Designing a minibinder against an RpiB/LacA/LacB family sugar-phosphate isomerase

The site on this Lachnospiraceae isomerase posed a mixed chemical problem: its helices and loops placed nonpolar side chains beside charges and backbone amides. Covering nonpolar surface is generally favorable, but a polar group stripped of water needs a new partner.

Target sequence: MKVAIGSQRTGFPLKEAVKAALLSEGYEVLDLGSQTAQENYDFVEMVKNVAGTIKDGICEKGIVICGSGAGASLVANKIKGIYCVACESVFMAEKITPYNNCNVMAMGAYPVSLHQGAQMAVRFVKSSWGDGFSEEEKENLAKVYEKIRGVEAEFFR

Starting 92-residue binder: GAIAQQKAVIAELKAAYAAYQNGEITPYEIGDELARLATQMIQIQKAHRDSGDTTLSEQELEDLVDEFFDIADDAFFEAPLDMLEEDPNDFL

Predicted starting complex, target first:
């Protein structure tokens, strides 16, 4: 699996901890944002680049990091086909894909520590849609997901 | 070994954090150091895990990881706040 990641400069140390953790687990990582803590990379462009790799089928999942996590998630969710949740806990990071088939996780440098953020990244990337659910429960999850996609189709023409 | 490597990385972190607290390096410079040192700690853990070496105390290895991240997470909390005071757009 190839994973797209990126940050703006405030999140650069967290993004590097995430990168190291994913590489140590054997994932390929495409790094699309600030390359130093000093580089002032536009976070909107970083999120668009990460989402682009997912839309193009280059990467399966993305992780986007900004100061609060809020801006990155807002931008990501304006892009058709991208389903992003900003996470601040390992619990949520590990559940957003199994529950809702999310393909992008956002994190904020202010609320997320280096150690916890690295753990969150691994849990998010390892998870798959429907993990831990019965076949009946997966059918119900699929119906909900199709309703969410229906909202997207109606409003993102 | 892995314990000696961890201790060296922690010593570097302590020196970098002290330099930051003394105003000798910028919030951006400590950010680059945090990125490098956290990467090294994660790589040391992986190399030890992959080696299959059972001669080292797993408790001491865990304690050193905890010590590293206790210090690093403090610096990572402080540096972005100092950046924000210099450029409010860094909050986003």
């Amino acid at each position: 699996m190839k994973v797209a990641i990126g940050s703006q400069r405030t999140g650069f140390p967290l993004k590097e901890a995430v990168k190291a953790a994913l590489l140590s687990e054997g994932y390929e990582v495409l790094d699309l944002g600030s390359q130093t803590a000093q580089e002032n990379y536009d976070f909107v462009e970083m999120v668009k680049n990460v989402a682009g790799t997912i839309k193009d089928g280059i990467c399966e999942k993305g992780i986007v990091i900004c100061g609060s996590g809020a801006g990155a998630s807002l931008v990501a969710n304006k892009i058709k086909g991208i389903y992003c949740v900003a996470c601040e806990s390992v619990f949520m990071a590990e559940k957003i894909t199994p529950y809702n088939n999310c393909n992008v996780m956002a994190m904020g440098a202010y609320p997320v520590s280096l150690h916890q953020g690295a753990q969150m990244a691994v849990r998010f990337v390892k998870s798959s849609w429907g993990d831990g659910f019965s076949e009946e429960e997966k059918e119900n999850l699929a119906k909900v997901y199709e309703k969410i996609r229906g909202v997207e189709a109606e409003f993102f023409r | 070994g892995a314990i000696a490597q961890q201790k060296a990385v922690i010593a570097e972190l302590k020196a970098a954090y002290a330099a930051y607290q003394n105003g000798e390096i910028t919030p951006y410079e400590i950010g680059d150091e945090l990125a490098r040192l956290a990467t090294q700690m994660i790589q040391i853990q992986k190399a030890h895990r992959d080696s299959g070496d059972t001669t080292l105390s797993e408790q001491e290895l865990e304690d050193l990881v905890d010590e590293f991240f206790d210090i690093a997470d403090d610096a990572f909390f402080e540096a972005p706040l100092d950046m924000l005071e210099e450029d409010p757009n860094d909050f986003l």

Nothing here was measured; every structure and outcome is a computed prediction. Each round mutated the binder and was compared with the parent sequence, meaning the best design up to that point.

Round 1. Introducing G31A/P80A greatly raised predicted affinity. In the binder's second helix, G31 had only grazed target P13, whereas the new methyl group rested against it. In the third helix, A80 kept proline's contacts with target Y110 but lost target T10. Alanine suits helices better than glycine or proline, so either mutation may have helped. Both were carried forward.

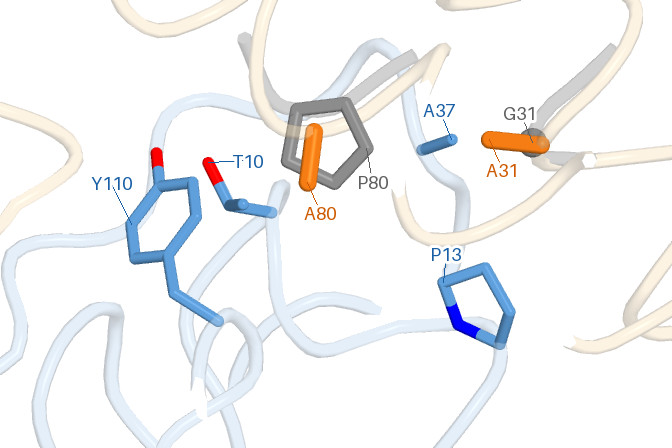
G31A/P80A near target T10, P13, A37 and Y110, with old side chains gray, new ones orange and target residues blue. Dashes in these pictures mark polar contacts in a single prediction; the text goes by what most predictions agree on, which may be fewer bonds.

Round 2. The F91W/L92N mutations boosted predicted affinity. In the binder's tail, W91 preserved the contacts with target S68 and Y110 and added a side-chain hydrogen bond to S68. N92 still touched target F43, but traded a backbone hydrogen bond with target G67 for bonds with G69, A70, G71 and A72. The more polar tail probably settled better into this glycine-rich stretch, and the design became the parent sequence.

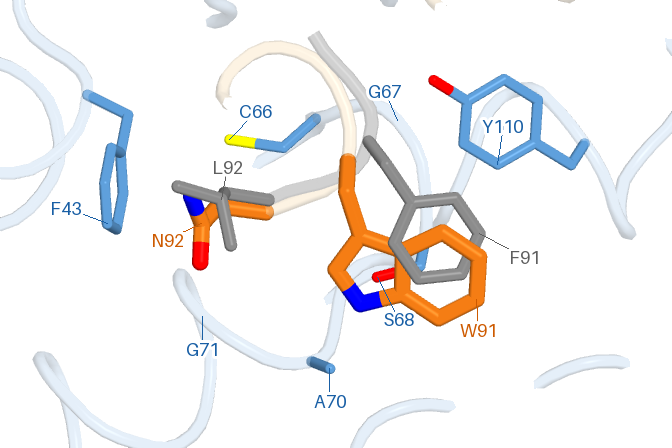
F91W/L92N near target F43, S68, A70, G71 and Y110.

Round 3. With D90R/N92T, predicted binding was far looser. Neither tail residue held a lasting contact. D90 had formed a salt bridge with target R9 and a hydrogen bond with target T10, so charge repulsion was a plausible cause, although threonine may also have unseated the tail. The parent sequence stayed.

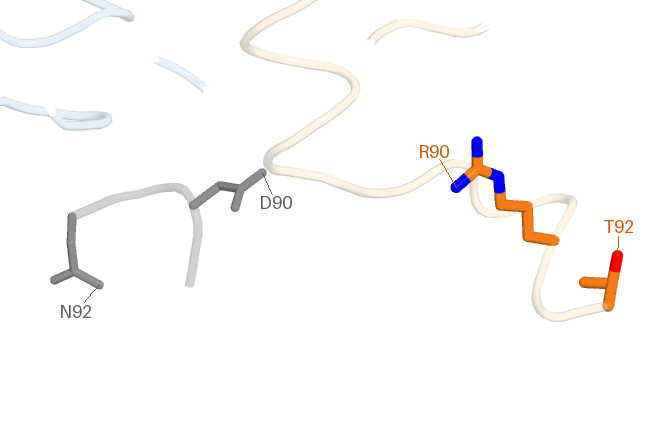
D90R/N92T, with the old binder overlaid on the new pose and no target residue near enough to draw.

Round 4. Following A38I/F69Q, the modelled binder bound much more weakly. In the second helix, I38 reached target A17 and L114, while in the third, Q69 gave up target L114 and hydrogen-bonded to target H115. Binder T39, I42 and K46 all lost contacts, suggesting that added bulk or the missing ring disturbed how the helices sat. Both mutations were dropped.

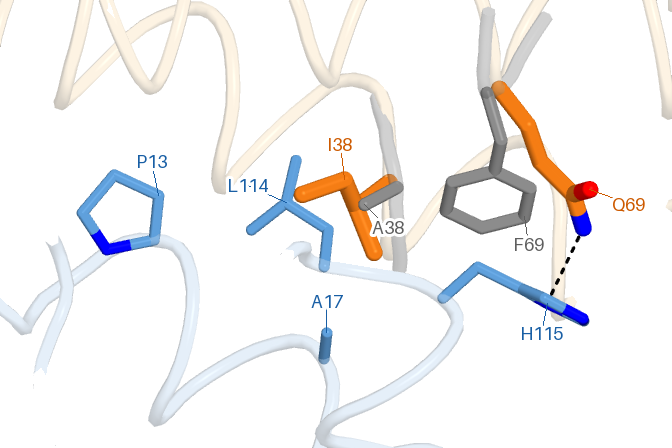
A38I/F69Q near target P13, A17, L114 and H115.

Round 5. After L81G/N92L, predicted affinity was lower. Glycine in the third helix all but erased a contact with target Y110, and L92 returned to bonding with the backbone of target G67 in place of G69 through A72. Either loss could have explained the decline, and neither mutation was kept.

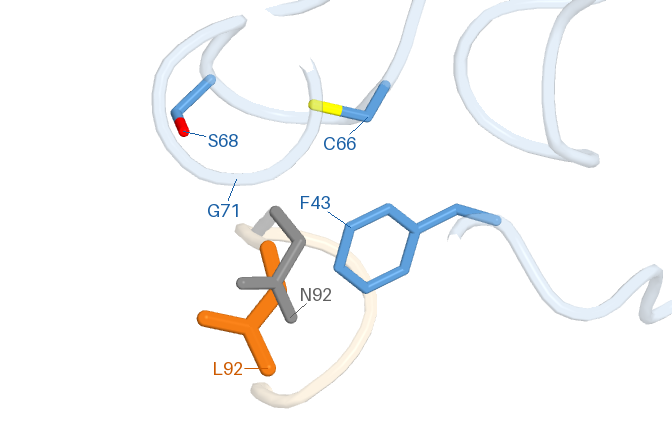
N92L near target F43, C66, S68 and G71.

Round 6. D32M/I42F appeared unfavorable to modelled binding. Both second-helix mutations added contacts, M32 with target F12 and F42 with target A21 and A118. Methionine, however, lost aspartate's hydrogen bonds to target Q38 and the A37 backbone. The extra nonpolar contact apparently did not compensate, and the parent sequence remained.

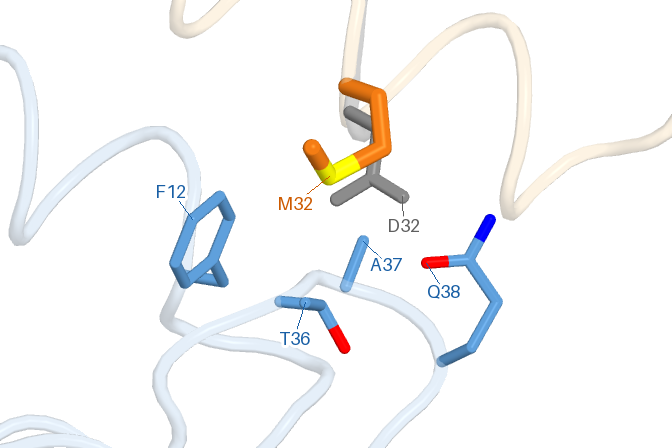
D32M near target F12, T36, A37 and Q38.

Round 7. Introducing A31I/N92F sharply lowered predicted affinity. I31 extended to target A37, while binder Y28 lost its contact there, possibly through crowding. F92 behaved like leucine, touching target F43 but forfeiting the backbone bonds with target G69 through A72. The pair was discarded.

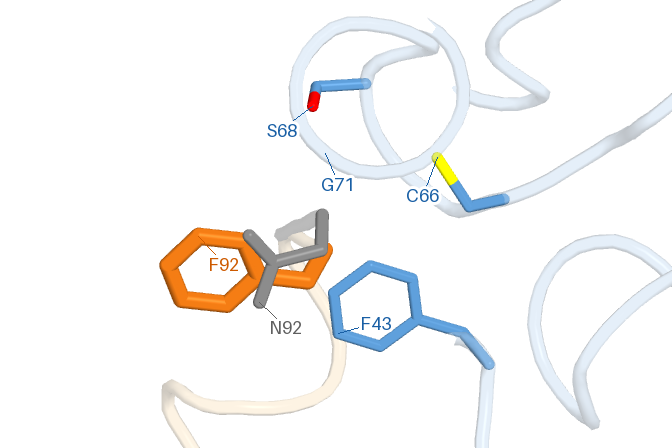
N92F near target F43, C66, S68 and G71.

Round 8. The Y28S/N92Q mutations left predicted affinity about the same. Q92 reproduced asparagine's contacts, suggesting that either amide suited the site. In the second helix, S28 lost the ring's contact with target R9 but added a hydrogen bond to target Q38. Binder E86 also replaced D87 in a salt bridge with R9. The parent sequence was retained.

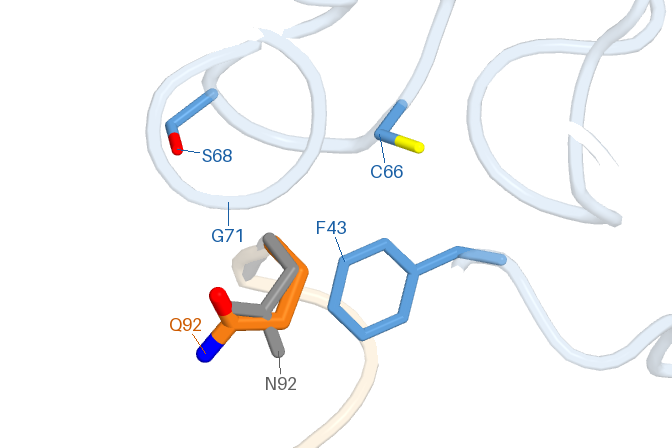
N92Q near target F43, C66, S68 and G71.

Round 9. With D32A/D87E, the binder was predicted to be looser. Alanine removed the hydrogen bonds to target A37 and Q38. In the tail, E87 lost the salt bridge with target R9 despite keeping its charge, perhaps because the longer side chain misplaced the carboxylate. Neither mutation went forward.

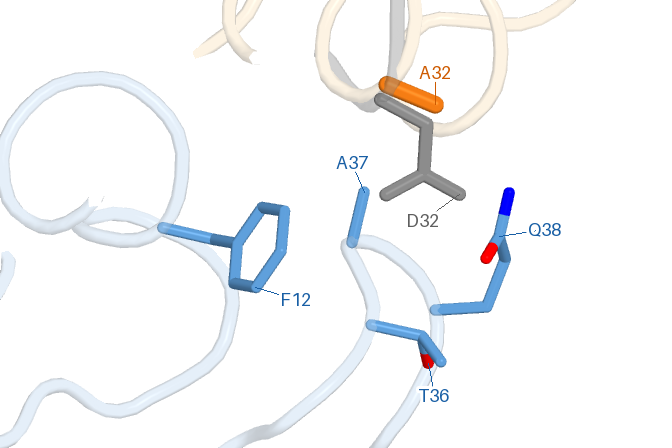
D32A near target F12, T36, A37 and Q38.

Round 10. Following A31S/A80K, computed binding was weaker. S31 still touched target P13, and K80 gained hydrogen bonds with target A109 and Y110, so the local contacts did not explain the result. Partly burying polar groups may have carried a cost, as may contacts lost by binder Y28, L34 and R49. The parent sequence stayed.

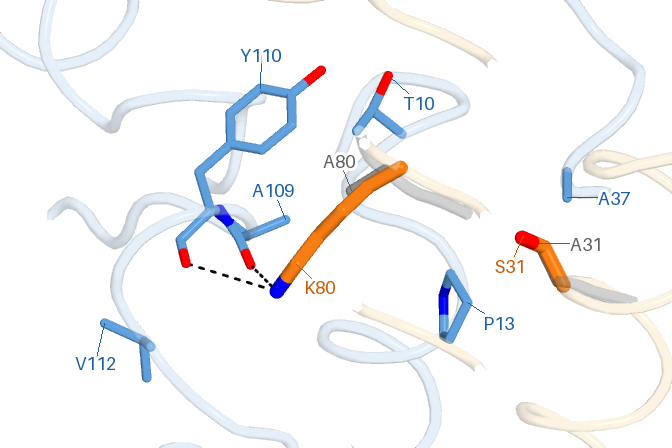
A31S/A80K near target T10, P13, A37, A109 and Y110.

Round 11. After F76L/D87N, expected affinity was lower. From the third helix, F76 had spanned target P13, L14, A109 and L114, whereas leucine reached only P13 and L114. Neutral N87 lost the salt bridge with target R9. Both losses plausibly contributed, and the pair was dropped.

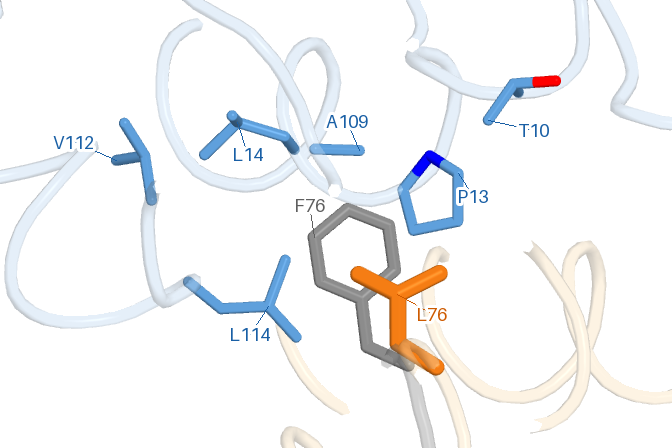
F76L near target P13, L14, A109 and L114.

Round 12. I42F/W91Q seemed unfavorable to predicted binding. F42 again added target A21 and A118, while Q91 kept only a backbone bond with target S68 and left target Y110. Losing the indole was a plausible cause, though I42F was never tested alone. Neither was kept.

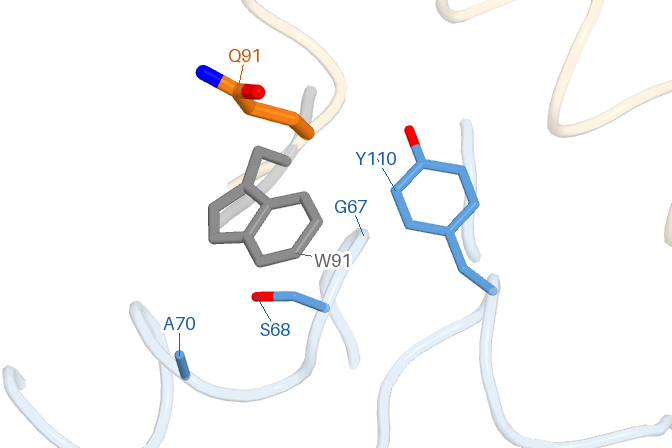
W91Q near target G67, S68, A70 and Y110.

Round 13. Introducing Y28L/L84R greatly reduced predicted affinity. L28 lost contact with target A37 and a backbone hydrogen bond to target Q38. R84, in the third helix, still touched target Y110, but binder F77 left that ring and W91 loosened its hold on target S68. Arginine may have disrupted the nonpolar cluster around Y110. The parent sequence stood.

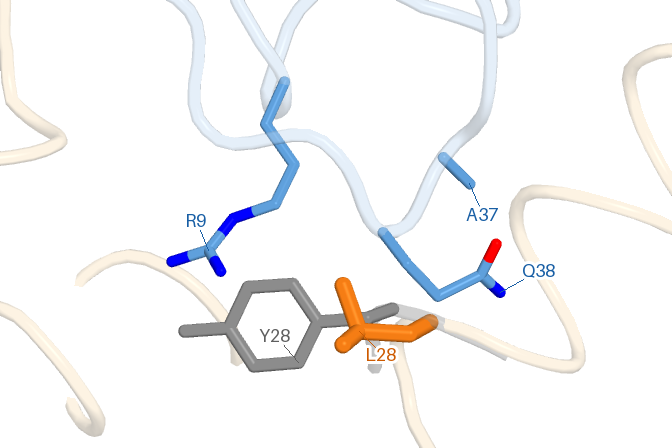
Y28L near target R9, A37 and Q38.

Round 14. The R49A/D73P mutations severely compromised predicted affinity, and the complex could not be modelled reliably. R49, in the second helix, had hydrogen-bonded to target S24, and D73 to the backbone of target L114. Proline may have distorted the third helix, but there were no dependable new contacts to check this against. Both were rejected.

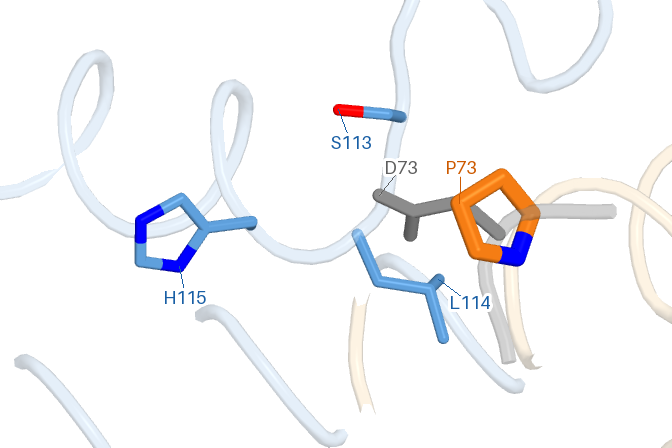
D73P near target S113, L114 and H115.

Round 15. With A80I/D90N, predicted binding was looser. I80 added contacts with target T10 and A109, but N90 replaced the salt bridge to target R9 with a hydrogen bond, and binder N92 lost its backbone bonds with target G69 and A70. The charge may have helped position the tail. The pair was not adopted.

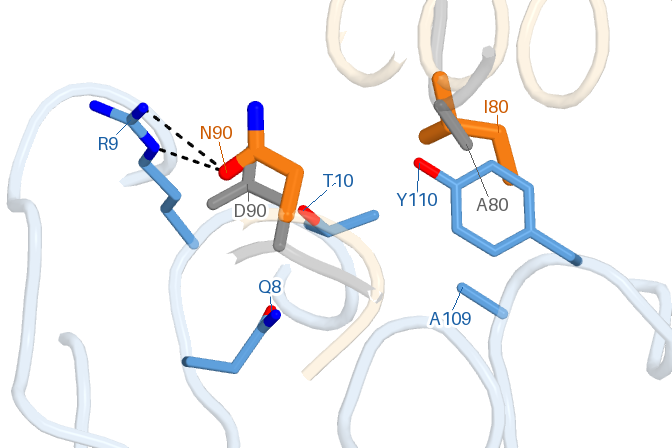
A80I/D90N near target Q8, R9, T10, A109 and Y110.

The best design came from round 2 and carried G31A/P80A/F91W/L92N. It was predicted to bind far better than the starting binder, with a confidently modelled interface.

Final sequence: GAIAQQKAVIAELKAAYAAYQNGEITPYEIADELARLATQMIQIQKAHRDSGDTTLSEQELEDLVDEFFDIADDAFFEAALDMLEEDPNDWN

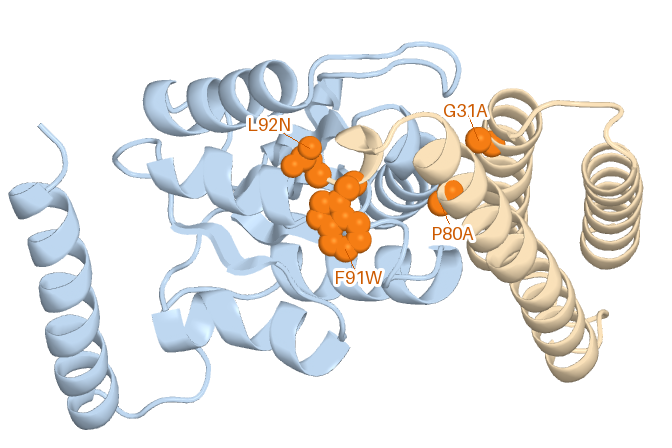
The final complex, with the target pale blue, the binder pale orange and the side chains changed from the start as orange spheres.

Because mutations came in pairs, the preferences at single positions remained inferences. Along the binder's helices, the predictions favored alanine at 31 and 80, facing target P13 and Y110, and aromatic rings at 69 and 76 around target L114. They also favored leucines at 81 and 84 against Y110, and aspartates at 32 and 73 to accept hydrogen bonds from the target backbone.

In the binder's tail, the predictions favored aspartates at 87 and 90 beside target R9, tryptophan at 91 against target S68 and Y110, and asparagine or glutamine at 92, with its backbone bonded to target G69 through A72. They argued against neutralizing or reversing those charges, a large hydrophobe at 92, and glycine or proline in the third helix. Extra bulk at 31, 38, 42 or 80 added contacts, yet every design carrying it was predicted to bind more weakly than its parent sequence.